Engineer: Which surface of the target does this nanobody cover?

Target, a DUF2726 domain-containing protein from Aeromonas: MVFGMKNNNKKSAYISSVPLNPLEMVFLNWIFESVPGRVVFPKIKLTDFVKQNQAAGGIVGPARAKLNSFLFLEECCVDFLICDSSFNPICAIDLVGNKDGRSKTHERRKARALIEAGIRHAIIDPRGNPEEKKGLIRNFSK

Starting nanobody: EVQLVESGGGLVQAGGSLRLSCVASGIDFSRHPMAWYRQPPGNERDWVATIFDTSTYYADSVKGRFTVSRDNAKNTLYLQMNSLEPEDTATYYCWDMTLGIWGQGTLVTVSS

Predicted complex (target, then binder):
């Protein structure tokens, strides 16, 4: 019986993992190829780059609407955020199939919040024609 | 309240042509990337064409036969389908890639 061969992992509570799934890794490489001068943030929360408009909220509005908007933003992320060299957001990309189980209503509300913040949004299927995807990335990041 | 409604489907003989329309209501999609997909009977939904700004992209199976276009004044996406083949028989859907909204579909049947 060979018990001594099983135990190297028992001393470590934690192990490393690849942070992206295979389709996310392929898509990230297409971003690097297509727009090498841009800054890219994978898997970023909306609250890191979208804020409630204080001026709009400070004029007139029900407190419940402001609370609902705050709670919504805390629930949201995008698969990729592409920024200019000064870290200003240009566009956000979500991959088909990476929804975290969210409803279609939730996804549409996220897209509207991005549009209101002046950030373009596209939902892209990472499967299929690579030249279409790279072309979209280039055009969308302008 | 936001809707995409496809139309223009129907029965057509092989070699014929159809033009599909997708009218958006409740939103101005002029700055959104838009796509056409199709679902043949009993099969998965397949990508057909994509348009963003002036750039267009096509699946290999439809290149040279299909043309995607948009009329922003009418908030309408088009798919011109020429030289139709029985293999083009499917339900055709438009997709707003910014909002993740699909139309309800329009059936195209190509008889041999």
């Amino acid at each position: 019986m060979v018990f001594g061969m099983k135990n190297n992992n028992k001393k470590s509570a934690y192990i490393s993992s690849v942070p992206l799934n295979p389709l996310e890794m392929v898509f990230l490489n297409w971003i690097f190829e297509s727009v090498p001068g841009r800054v890219v943030f994978p898997k970023i929360k909306l609250t890191d780059f979208v804020k409630q408009n204080q001026a709009a909220g400070g004029i007139v509005g029900p407190a419940r609407a402001k609370l609902n908007s705050f709670l919504f933003l805390e629930e949201c992320c995008v698969d990729f955020l592409i920024c200019d060299s000064s870290f200003n957001p240009i566009c956000a990309i979500d991959l088909v199939g990476n929804k975290d189980g969210r409803s279609k209503t939730h996804e549409r509300r996220k897209a509207r919040a991005l549009i209101e913040a002046g950030i373009r949004h596209a939902i892209i299927d990472p499967r299929g024609n690579p030249e279409e995807k790279k072309g979209l990335i280039r055009n969308f990041s302008k | 309240e936001v809707q995409l409604v496809e139309s223009g489907g129907g029965l057509v003989q092989a070699g014929g042509s159809l033009r599909l329309s997708c009218v958006a209501s409740g939103i101005d999609f002029s700055r959104h990337p838009m796509a056409w997909y199709r679902q043949p009977p009993g099969n998965e939904r397949d990508w057909v064409a994509t348009i963003f700004d002036t750039s267009t992209y096509y699946a290999d199976s439809v290149k040279g036969r299909f043309t995607v276009s948009r009329d922003n004044a009418k908030n309408t996406l088009y798919l011109q389908m020429n030289s139709l083949e029985p293999e083009d028989t499917a339900t055709y859907y438009c997709w707003d890639m910014t909002l993740g909204i699909w139309g309800q579909g329009t059936l195209v049947t190509v008889s041999s």

Analyst: It covers a beta strand near the C-terminus and the helices on either side. Every structure and outcome here is a model's prediction, untested by experiment. Numbering is sequential along each chain and follows no antibody scheme.

Engineer: Each round is compared with the parent, the best design so far. What does Y57L in CDR2 do?

Analyst: Predicted binding is much weaker. The binder's Tyr57 rests against the target's Glu132 and Gly135 and hydrogen-bonds to Asn139, whereas the leucine variant has no reliable pose. Glycine leaves an open patch on a helix, which a broad ring probably covers better than a branched chain.

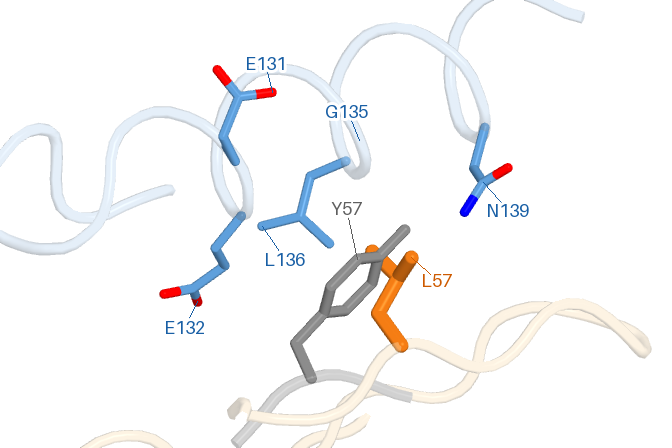
Y57L, with the old side chain gray, the new one orange, and target residues including Glu132, Gly135 and Asn139 blue. In every panel, a dashed line is a polar contact in that particular model; only those that persist from model to model count as bonds in the text.

Engineer: And P33M in CDR1?

Analyst: That swap is predicted to diminish binding sharply. The binder's Pro33 sits against the target's Phe140, and with methionine the complex becomes uncertain. A compact, rigid ring may fit here where a long, flexible chain cannot.

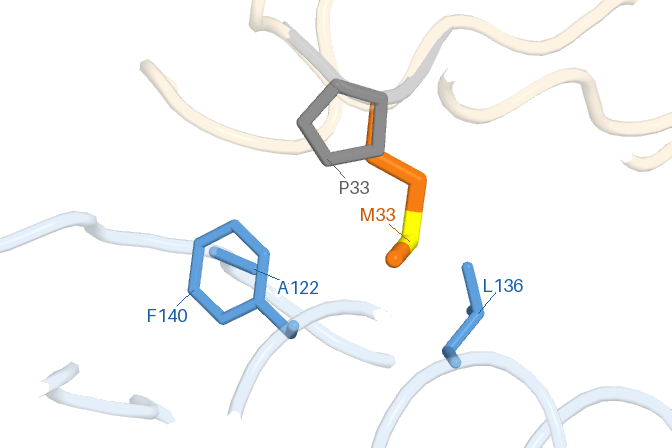
P33M laid onto the parent's pose, near target Ala122, Leu136 and Phe140.

Engineer: What about P33Y/Y57L?

Analyst: It is a far poorer predicted binder. The proline beside target Phe140 and the tyrosine over target Gly135 are both gone, and no dependable arrangement replaces them. Y57L is already damaging alone, so the effect of Tyr33 cannot be separated.

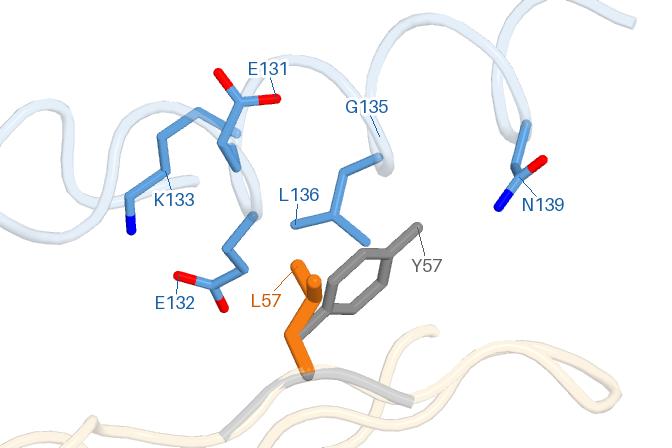
The Y57L swap of P33Y/Y57L on the parent's pose, with target Glu132, Gly135 and Asn139.

Engineer: How does Y57H/L99Y, spanning CDR2 and CDR3, fare?

Analyst: Predicted affinity decreases greatly. In the parent, Tyr57 lies along one target helix, while Leu99 only grazes the target's Arg108, Ala111, Arg112, Ile115 and Ile123. The variant cannot be placed with confidence. Histidine may be too small and polar to replace Tyr57, but neither swap can be blamed individually.

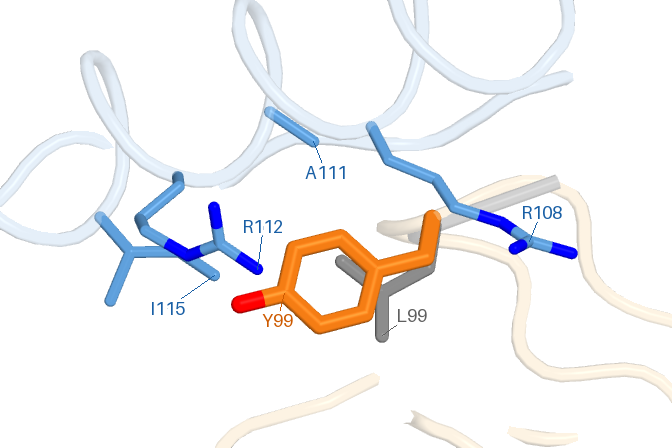
The L99Y swap of Y57H/L99Y, beside target Arg108, Ala111, Arg112 and Ile115.

Engineer: What happens with Y57S?

Analyst: Binding is predicted to be far weaker. Serine keeps a hydroxyl but lacks the ring that covers target Glu132 and Gly135, and no clear pose emerges. A hydroxyl on so short a side chain seems no substitute for aromatic surface.

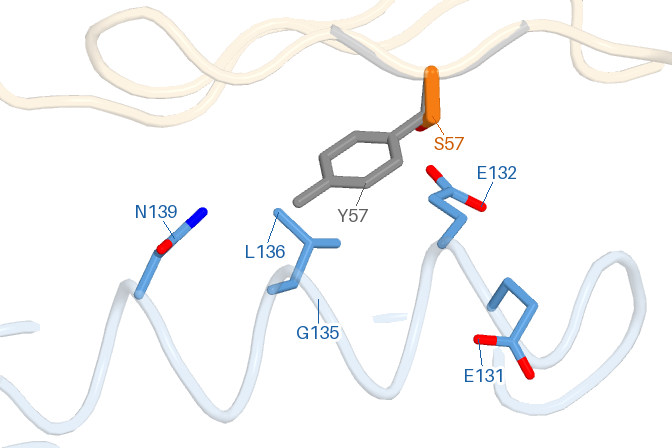
Y57S superimposed on the parent's pose, facing target Glu132, Gly135 and Asn139.

Engineer: And G100V in CDR3?

Analyst: Predicted affinity decreases steeply, so the starting design remains the parent. The binder's Gly100 hardly meets target Ile123, and the valine variant's placement is unresolved. That faint contact doesn't explain the loss. Perhaps the loop needs glycine's backbone freedom, or has no room for a side chain.

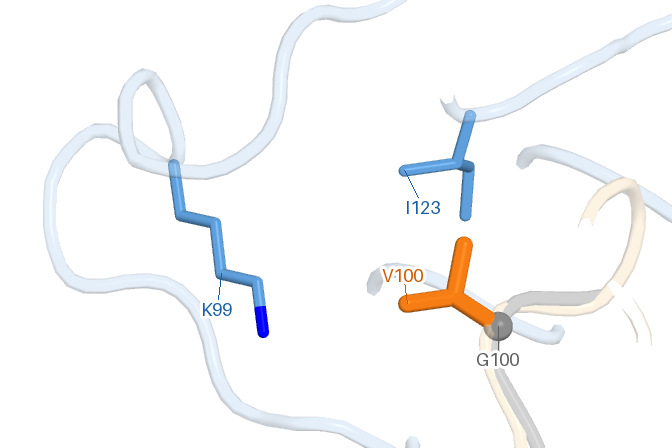
G100V on the parent's pose, with target Lys99 and Ile123.

Engineer: What does F52Y in CDR2 do?

Analyst: It is predicted to boost binding, and this variant becomes the parent. Like Phe52, the binder's Tyr52 lies against the target's Asn139 and Phe140. The unchanged contacts don't account for the gain, though tyrosine preserves the ring while adding a hydroxyl that may suit a partly polar setting.

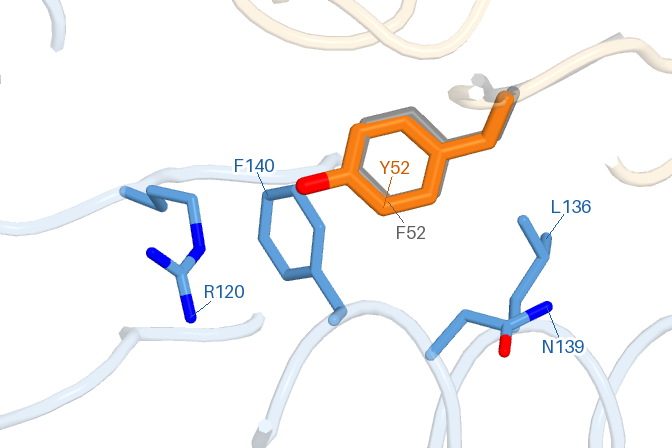
F52Y among target Arg120, Leu136, Asn139 and Phe140.

Engineer: How about Y52K?

Analyst: The result is a much poorer predicted binder. The ring against target Asn139 and Phe140 is lost, with no trustworthy pose for the variant. Lysine offers no flat face to the phenylalanine, and its positive charge may be unwelcome near the target's Arg120.

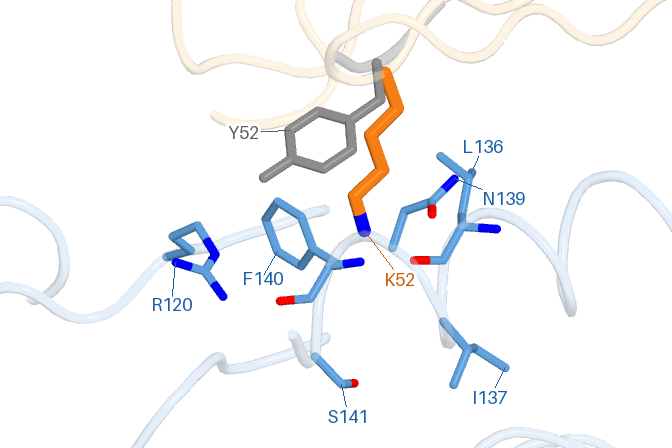
Y52K overlaid on the parent's pose, near target Arg120, Asn139 and Phe140.

Engineer: What comes of G100L?

Analyst: Predicted binding is much weaker. Glycine's glancing contact with target Ile123 gives way to an uncertain complex. Leucine branches farther from the backbone than valine yet also fares badly, which suggests that the trouble is bulk or the loss of glycine's flexibility.

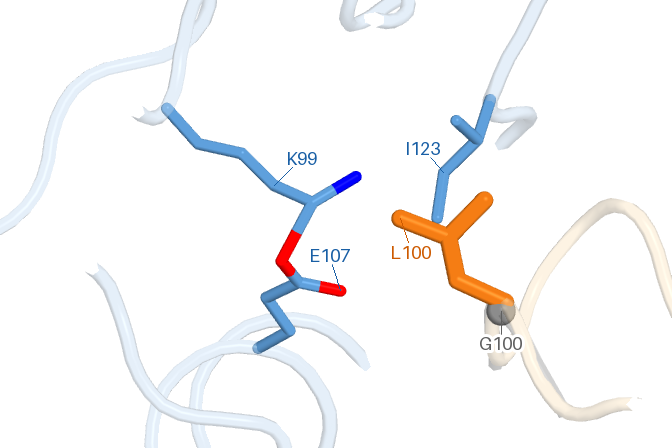
G100L on the parent's pose, with target Lys99, Glu107 and Ile123.

Engineer: And Y52H?

Analyst: This is expected to diminish binding greatly, so Tyr52 stays. Where tyrosine leans on target Asn139 and Phe140, histidine has no contacts that can be assigned reliably. Aromaticity alone appears insufficient, and the site seems to prefer the larger, more hydrophobic six-membered ring.

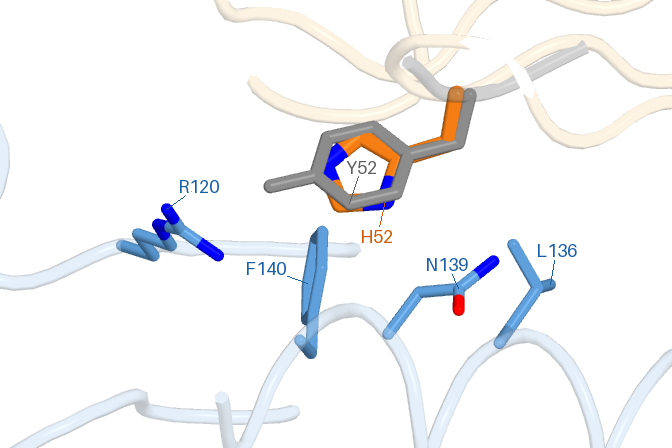
Y52H beside target Leu136, Asn139 and Phe140.

Engineer: What does S55T/L99F, in CDR2 and CDR3, give?

Analyst: A better predicted binder, and both swaps carry forward. The binder's Thr55 keeps the hydrogen bond that serine makes to target Asn139. Phe99 settles against the target's Ala111, Arg112 and Ile115, which leucine only skims. Its ring plausibly suits those nonpolar side chains and arginine's hydrocarbon stem, but this round doesn't isolate either swap's contribution.

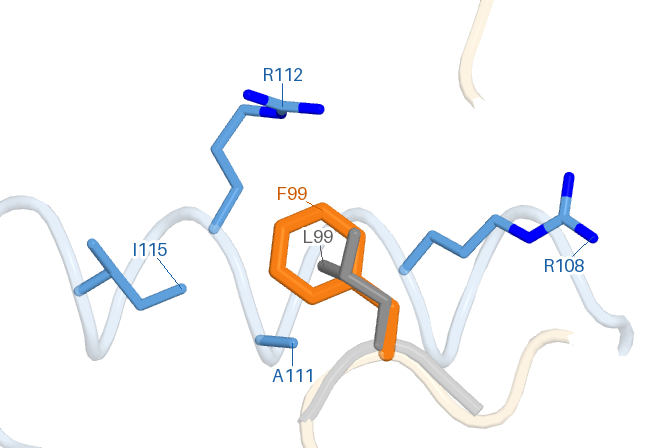
The L99F swap of S55T/L99F, with target Arg108, Ala111, Arg112 and Ile115.

Engineer: How does M97I in CDR3 turn out?

Analyst: Predicted affinity decreases sharply. The binder's Met97 forms a backbone-to-backbone hydrogen bond with target Ile123 and nestles against Ile124, while the isoleucine variant finds no convincing pose. Both residues are hydrophobic, so shape is the likelier cause: branching next to the backbone could crowd the pairing with the target strand.

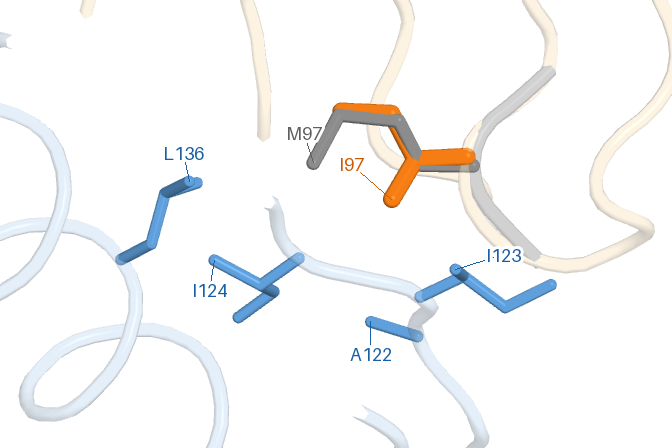
M97I laid onto the parent's pose, by target Ile123, Ile124 and Leu136.

Engineer: And F99D?

Analyst: Modelled binding is far weaker. The ring's contacts with target Ala111, Arg112 and Ile115 are lost, and the binding mode becomes unclear. Nearby arginines might seem to invite an acid, but aspartate is short and costly to bury. This patch probably rewards nonpolar coverage more than opposite charge.

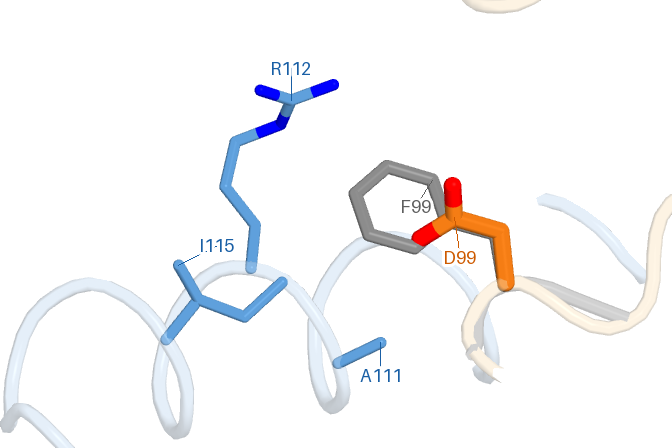
F99D on the parent's pose, facing target Ala111, Arg112 and Ile115.

Engineer: What about Y57W?

Analyst: Predicted affinity increases, and Trp57 joins the parent. Before the swap, Tyr57 contacts target Glu132, Gly135 and Leu136, with hydrogen bonds to Asn139 and the Gly135 backbone. Tryptophan keeps the packing but neither bond. Alongside the leucine and serine results, that suggests a broad aromatic face matters more here than hydrogen bonding.

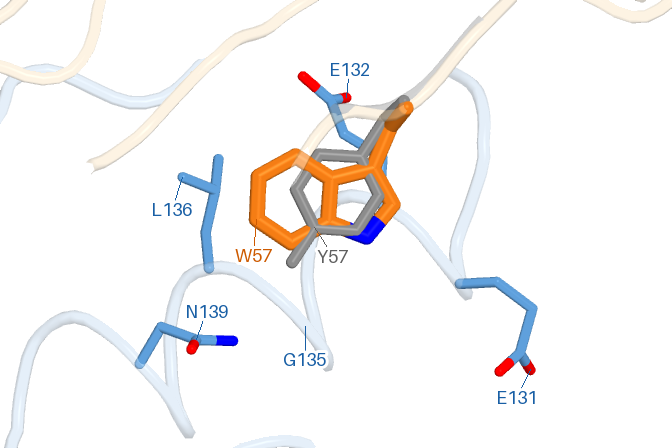
Y57W with target Glu132, Gly135, Leu136 and Asn139.

Engineer: What is the effect of T98Q in CDR3?

Analyst: It makes a far poorer predicted binder. The binder's Thr98 sits against target His121, tied to it by hydrogen bonds involving each residue's backbone. With glutamine, the pose is in doubt. Although also polar, it may reach too far to preserve that close geometry.

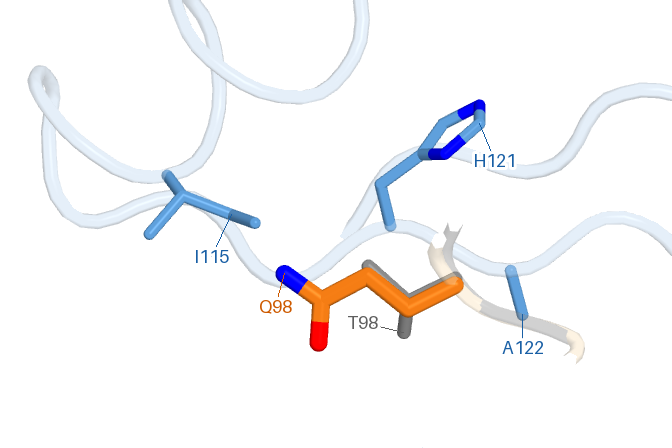
T98Q overlaid on the parent's pose, near target Ile115, His121 and Ala122.

Engineer: And T54E in CDR2?

Analyst: Predicted binding is essentially unchanged, and the parent keeps Thr54. Neither threonine nor glutamate makes a lasting contact with the target, which probably explains why the added charge is tolerated without helping.

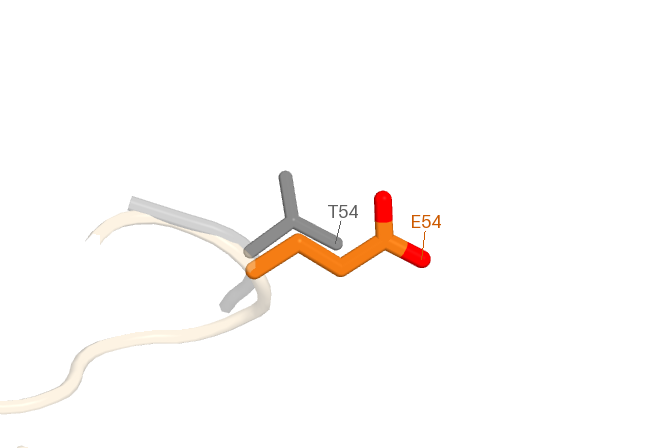
T54E, with no target residue close enough to be drawn.

Engineer: How does T98L fare?

Analyst: It is predicted to diminish binding severely, so Thr98 stays. Threonine's hydrogen-bonded fit with target His121 is replaced by a poorly defined complex. Leucine has no hydroxyl, and since polar glutamine also does badly, the position seems to need a small side chain, perhaps with that hydroxyl as well.

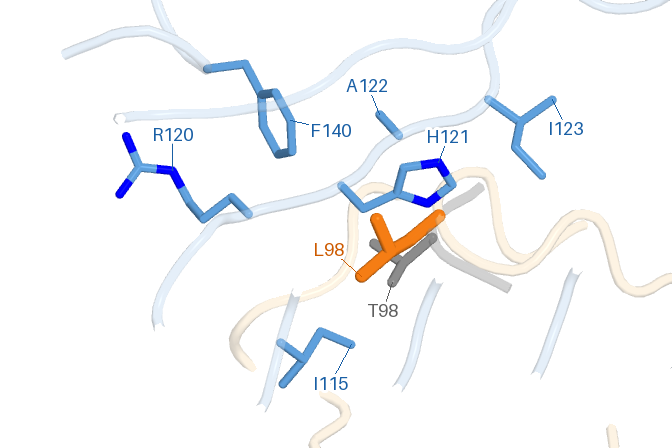
T98L on the parent's pose, among target Ile115, His121, Ile123 and Phe140.

Engineer: Which design is best overall?

Analyst: The one carrying F52Y/S55T/Y57W/L99F. Its predicted binding is much stronger than the starting design's, and its interface is modelled with confidence.

Its sequence is: EVQLVESGGGLVQAGGSLRLSCVASGIDFSRHPMAWYRQPPGNERDWVATIYDTTTWYADSVKGRFTVSRDNAKNTLYLQMNSLEPEDTATYYCWDMTFGIWGQGTLVTVSS

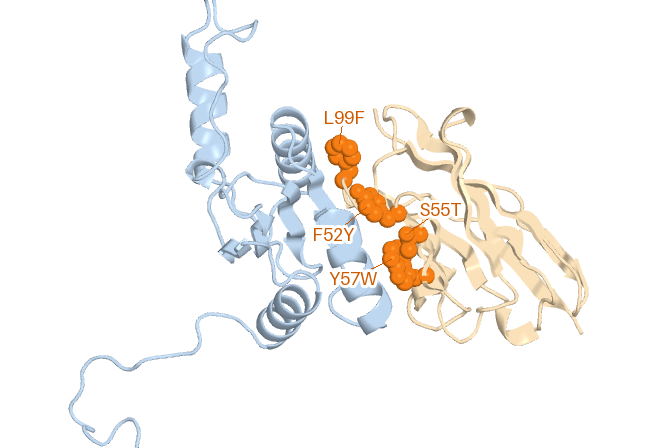
The whole final complex, with the target pale blue, the binder pale orange, and the side chains changed by F52Y/S55T/Y57W/L99F as orange spheres.

Engineer: So what does this target want from a binder?

Analyst: The predictions favor aromatic faces on the helices and a close fit along the strand. That means the binder's Trp57 over target Glu132, Gly135 and Leu136, and its Tyr52 against target Asn139 and Phe140, with a compact Pro33 also meeting Phe140. Across the strand, the binder's Phe99 covers target Arg108, Ala111, Arg112 and Ile115. Its predicted benefit is seen only together with Thr55, whose hydrogen bond to target Asn139 is no longer evident in the final complex.

Along the strand, they favor an unbranched Met97 beside target Ile123 and Ile124, a small, hydroxyl-bearing Thr98 at target His121, and glycine at binder position 100. Other binder contacts are never varied, so their preferences are unknown: Trp47 and Thr50 hydrogen-bond to target Glu132, Trp95 meets target Val96 and Ile123, and Ile101 touches target Arg108.

The predictions argue against giving up the large rings at binder positions 52 and 57, adding bulk at 33, 98 or 100, branching near the backbone at 97, or placing an acid at 99.